# Side-chain swaps in an antibody Fv against a plasmid stabilization protein

The target is a plasmid stabilization protein from Alphaproteobacteria: MKVAITVPARDDLREIFRYLETNTGTHKARQIIAELRERCMGLQRMPERFALLPGFETNGYRRRVWRDYLIVYRIAAGRVDVLRVLHGASDLLAALEQDRTSFQ

Starting Fv, numbered sequentially along each chain: VH: EVQLVESGGGLVQPGRSLRLSCAASGFTFSDYSMNWVRQAPGKGLEWVSGISFDGVSTSYADSVQGRFTISRDNGKNSLYLQMNSLRAEDTALYFCAKFEISEYNGSIKAVWGQGTMVTVSS VL: QSELTQPRSVSGSPGQSVTISCTGSSSKLFVALDIHWYQQHPGKAPKLLISGNSKRESGVPDRFSGSKSGNTASLTISGLQAEDEADYYCQSQGDNSVSYVFGTGTDVTVL

All structures and binding outcomes here come from computation, not from experiment.

## Light-chain CDR-L1 and heavy-chain CDR-H1 and CDR-H3

Following light-chain V31F in CDR-L1, the target is predicted to be bound far worse than by the starting design, the initial template. Valine only grazes target P54 and G55, whereas phenylalanine rests on G55 and forms a backbone hydrogen bond with it. However, heavy-chain V56 loses target L20, and heavy-chain E103 stops packing against target R64. Fitting the rigid ring may strain the wider interface.

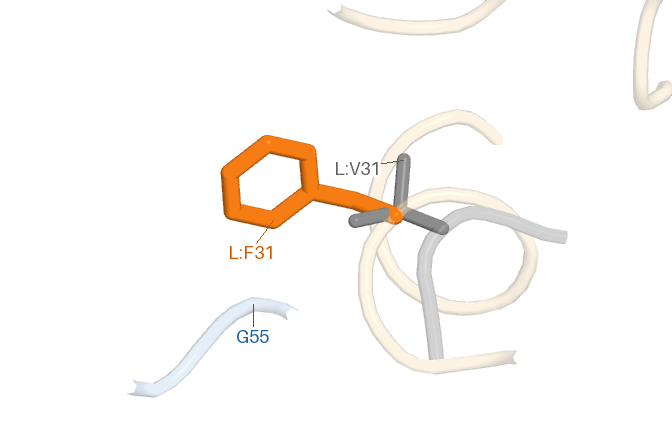
Light-chain V31F beside target G55, with the old side chain gray, the new one orange and the target blue. The close-ups each come from a single predicted structure, whose polar contacts are dashed; the discussion ignores those that don't recur across predictions.

The heavy-chain Y104G variant, in CDR-H3, is predicted to bind far worse than the template. Tyrosine lies against target loop residues R49 and F50, and its backbone hydrogen-bonds to that of target A51. Glycine yields no reliable pose, plausibly because that packing surface is gone.

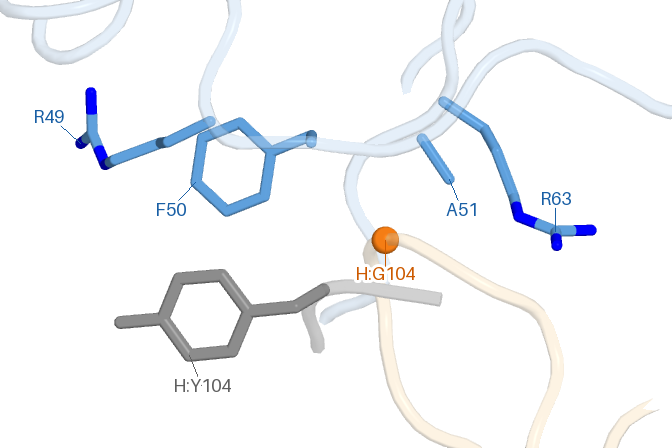
Heavy-chain Y104G, laid onto the template's pose, with target R49, F50, A51 and R63.

Heavy-chain D31Y in CDR-H1 appears to impair modelled binding severely. Aspartate forms a salt bridge with target R67, while the uncharged tyrosine finds no lasting partner. The pose shifts, separating heavy-chain V56 from target L20 and costing heavy-chain E103 its packing and salt bridge with target R64. The original charge pair probably helps orient the Fv.

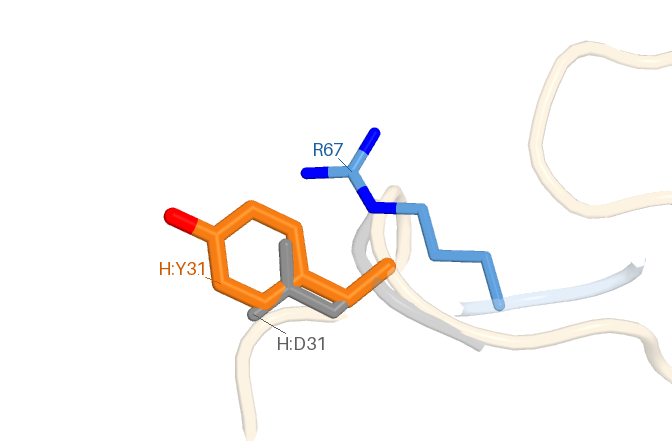
Heavy-chain D31Y beside target R67.

Heavy-chain S102R in CDR-H3 is worth a look because it sharply weakens predicted binding. Serine just brushes target V65, and arginine makes no stable contact. Heavy-chain D31, V56 and E103 lose their packing against target R67, L20 and R64, respectively, suggesting that a large side chain here disturbs the fit.

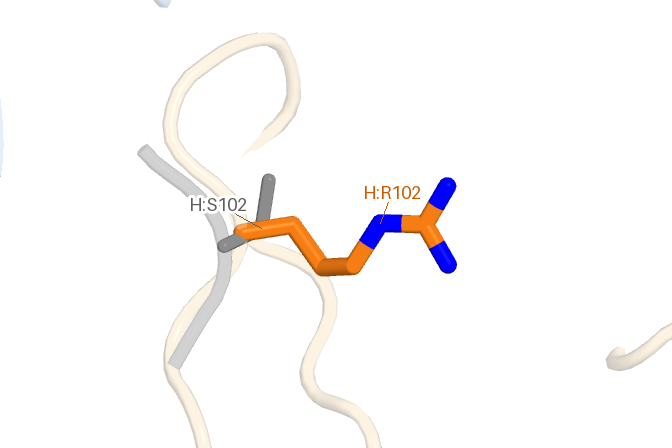
Heavy-chain S102R, with no target residue near enough to draw.

The complex with the heavy-chain Y104V variant is computed to be far less tight than the template's. No dependable pose emerges. Valine is hydrophobic, but probably too short to cover target R49 and F50 as the ring does.

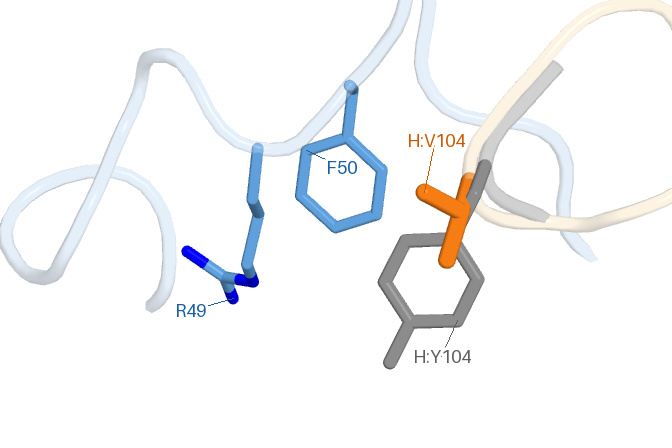
Heavy-chain Y104V with target R49 and F50.

Following heavy-chain E103Y in CDR-H3, binding is expected to fall far below the template's. Glutamate packs against target F50 and R64, pairs with the charge of R64, and shares a backbone hydrogen bond with target strand residue V65. Tyrosine cannot supply the salt bridge, which may be why the variant's placement is uncertain.

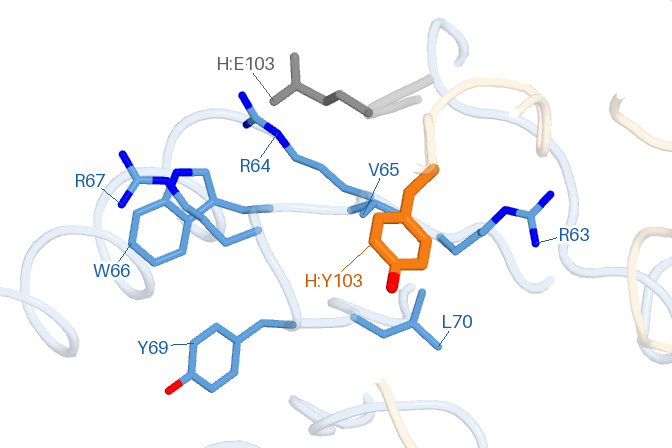
Heavy-chain E103Y, laid onto the template's pose, with target residues including R63, R64, V65 and W66.

The heavy-chain Y104L variant binds far worse than the template in the prediction. Leucine offers more nonpolar surface than valine, yet still gives no trustworthy pose. Target R49 and F50 seem to need a flat aromatic partner, a shape that suits both guanidinium and phenyl groups.

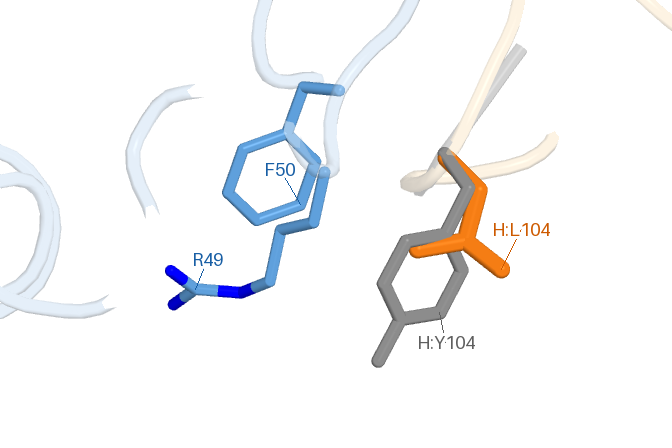
Heavy-chain Y104L with target R49 and F50.

Heavy-chain S102L appears to reduce predicted binding greatly. Although serine hardly meets target V65, replacing it leaves no convincing pose. Charged arginine and nonpolar leucine both fare badly, so size is the likelier problem.

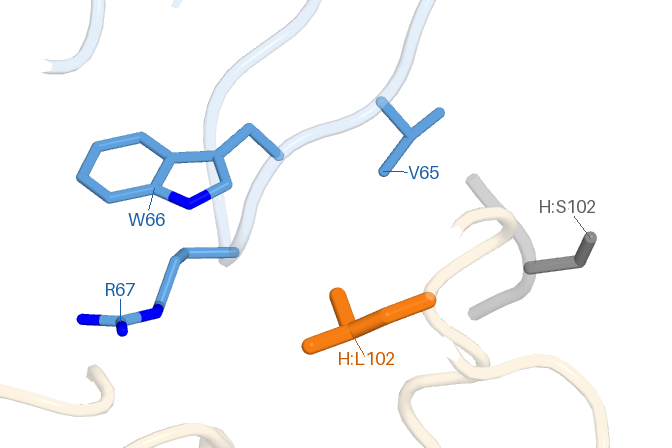
Heavy-chain S102L, laid onto the template's pose, with target V65, W66 and R67.

Heavy-chain E103D merits attention because it makes computed binding far worse despite keeping the charge. The pose is unresolved, but aspartate is one methylene shorter and may be unable to reach target R64 while the backbone stays paired with target V65.

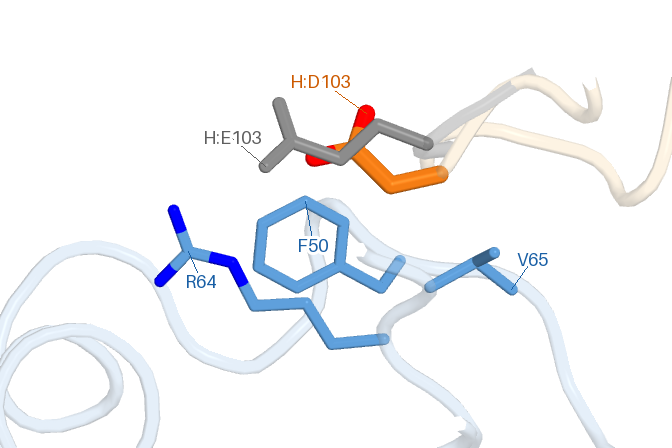
Heavy-chain E103D with target F50, R64 and V65.

The heavy-chain E103G complex is predicted to be much weaker than the template's, and it has no well-defined pose. Glycine removes both the charge that meets target R64 and the carbons that lie against target F50. Together, the swaps here suggest that charge and reach both matter.

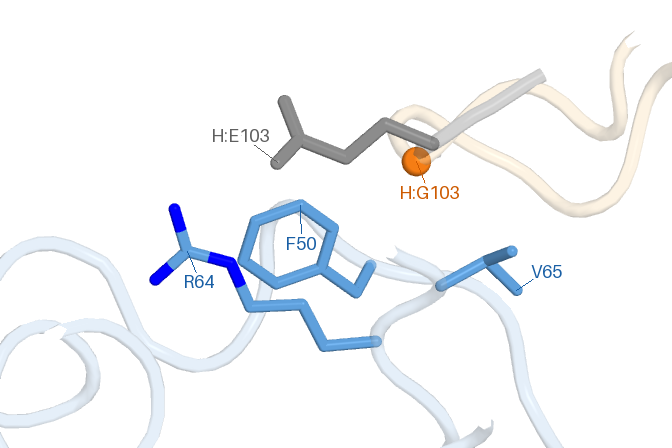
Heavy-chain E103G with target F50, R64 and V65.

## Light-chain CDR-L1 near the target's P54 loop

Following light-chain A32L in CDR-L1, the target is expected to be bound better than by the template. Alanine only skims target P54. Leucine reaches target F56 and the helix residues L92, L93 and L96, probably burying a hydrophobic patch that a methyl group cannot cover. This variant becomes the template.

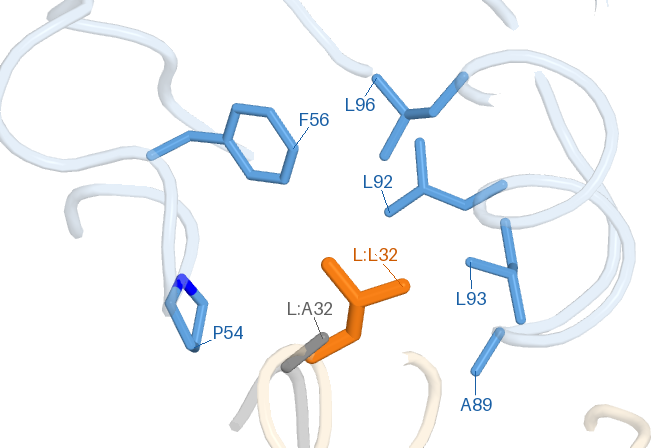
Light-chain A32L with target P54, F56, A89, L92, L93 and L96.

The light-chain V31F variant of this new template is predicted to bind far worse. Phenylalanine again settles against target G55, and this time light-chain S97 loses a hydrogen bond to the backbone of target D68. The ring seems hard to accommodate with either alanine or leucine next door.

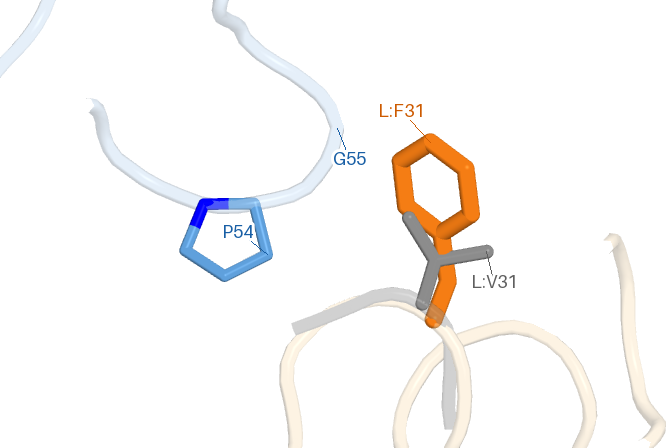
Light-chain V31F with target P54 and G55.

## Heavy-chain CDR-H3 and CDR-H2

Heavy-chain G106N in CDR-H3 appears to impair computed binding. Asparagine hydrogen-bonds to target R63, which glycine scarcely reaches. However, heavy-chain E103 loses its packing against target R64 and its backbone bond to target V65, and heavy-chain F53 leaves target I32. The new bond apparently does not repay these losses.

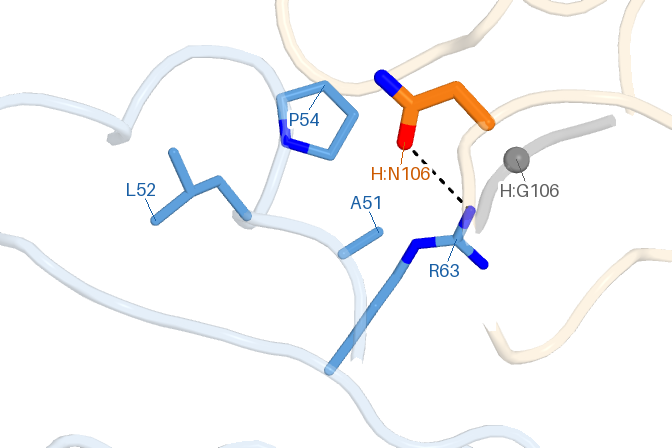
Heavy-chain G106N with target A51, L52, P54 and R63.

Heavy-chain Y104E is of interest because it lowers predicted binding steeply. In a shifted pose, glutamate trades tyrosine's contacts for salt bridges with target R39 and R64. Heavy-chain D54, S57 and E100 gain contacts with target T24, Y19 and R67, respectively. Meanwhile, heavy-chain F53 loses its packing against target R67 and its hydrogen bond to target D68, and heavy-chain V56 leaves target Y19. New charge pairs seem a poor substitute for the fit that tyrosine supports.

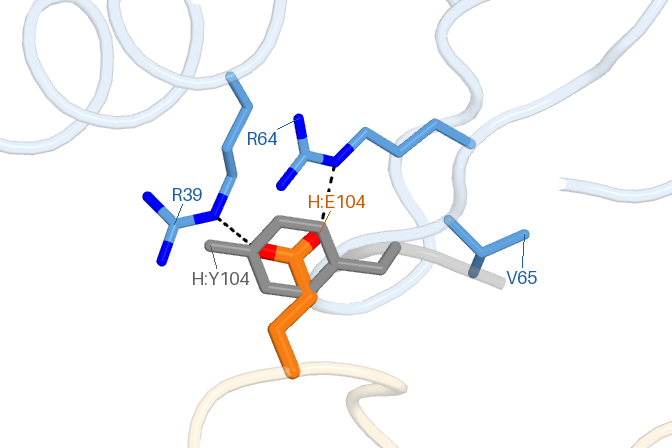
Heavy-chain Y104E, with the template laid onto the new pose, beside target R39, R64 and V65.

The complex with the heavy-chain D54T variant, in CDR-H2, is modelled as tighter than the template's. Aspartate has no consistent contact, and threonine only grazes target I32. The larger change is at neighbouring heavy-chain F53, which gains packing against target W66, D68 and Y69. The benefit may therefore be indirect, with a neutral, branched residue helping to seat the ring. This variant, which retains light-chain A32L, becomes the template.

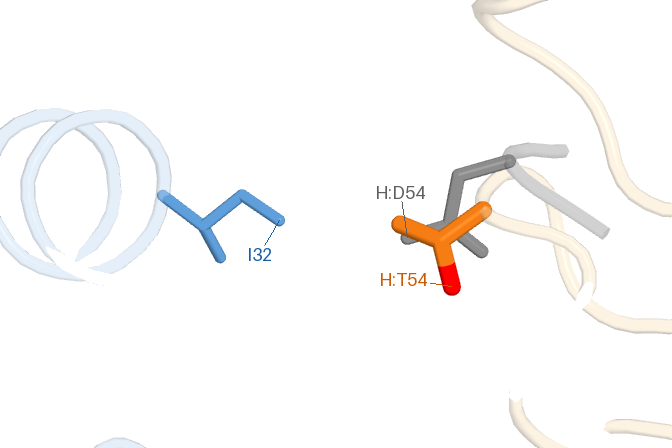
Heavy-chain D54T beside target I32.

## Light-chain positions 31 and 32

Following light-chain L32Q, the target is predicted to be bound worse than by the template. Glutamine keeps leucine's contacts with target F56 and L93 but drops L92, and its polar amide probably suits this nonpolar patch poorly. Elsewhere, heavy-chain F53 leaves target W66, while heavy-chain D31 and light-chain D95 lose backbone hydrogen bonds with target R67 and S90, respectively.

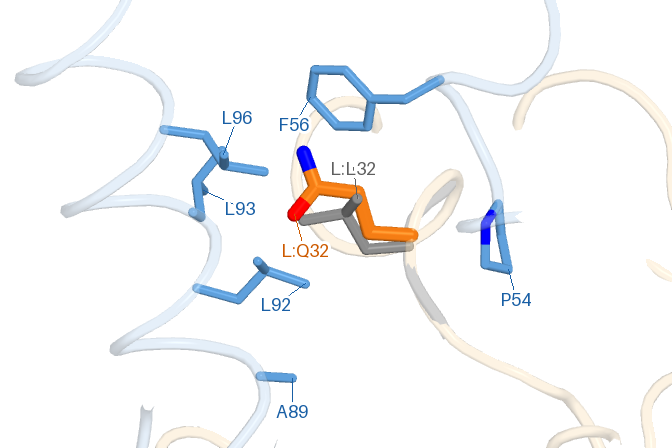
Light-chain L32Q with target P54, F56, A89, L92, L93 and L96.

The light-chain V31M variant is expected to bind about as well as the template. In this template valine rests against target G55, and methionine does the same. Its flexibility may let it fit where phenylalanine does not, but the swap is not carried forward.

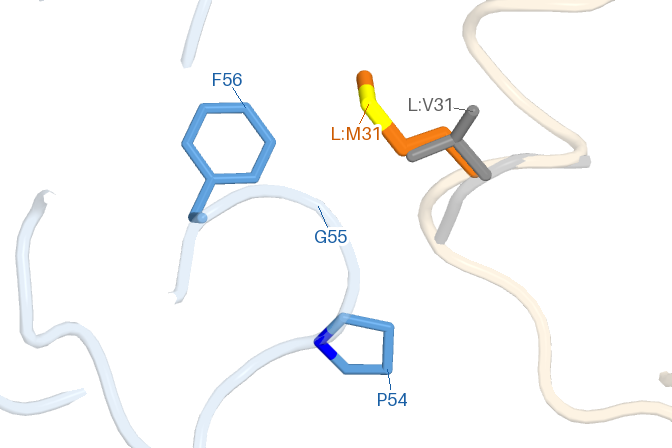
Light-chain V31M with target P54, G55 and F56.

Light-chain V31I appears to leave predicted binding essentially unchanged. Isoleucine makes only glancing contact with target P54 and G55, suggesting that valine's closer packing contributes little. The template keeps valine.

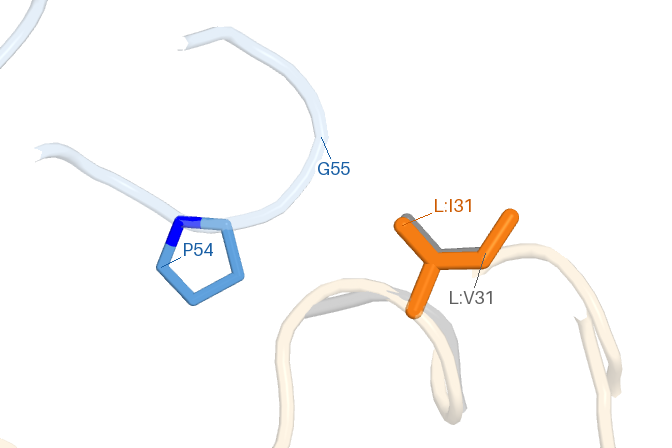
Light-chain V31I with target P54 and G55.

## The whole interface

The best design combines light-chain A32L with heavy-chain D54T. It has a confidently modelled interface and is predicted to bind far better than the starting Fv.

Its sequence: VH: EVQLVESGGGLVQPGRSLRLSCAASGFTFSDYSMNWVRQAPGKGLEWVSGISFTGVSTSYADSVQGRFTISRDNGKNSLYLQMNSLRAEDTALYFCAKFEISEYNGSIKAVWGQGTMVTVSS VL: QSELTQPRSVSGSPGQSVTISCTGSSSKLFVLLDIHWYQQHPGKAPKLLISGNSKRESGVPDRFSGSKSGNTASLTISGLQAEDEADYYCQSQGDNSVSYVFGTGTDVTVL

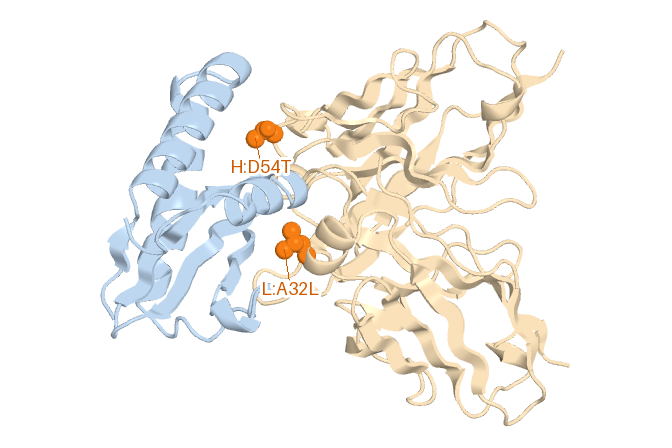
The final complex, with the target pale blue, the binder pale orange and the side chains that differ from the start as orange spheres.

In the heavy chain, the predictions favor tyrosine at 104 against target R49 and F50, glutamate at 103 to reach target R64, and aspartate at 31 opposite target R67. They also favor small residues at 102 and 106, and threonine over aspartate at 54, beside the F53 ring that lies against target I32 and W66 through Y69.

In the light chain, they favor hydrophobic leucine at 32 against target F56, L92 and L93, and accept valine, methionine or isoleucine at 31. Light-chain K28 and D34 form salt bridges with target E97 and R63, respectively, although no variant tests them.

The predictions argue against phenylalanine at light-chain 31, a polar amide at light-chain 32, bulk at heavy-chain 102, a shorter or uncharged residue at heavy-chain 103, and loss of the ring at heavy-chain 104. Overall, they favor added packing that preserves the existing fit over new hydrogen bonds or salt bridges that come at its expense.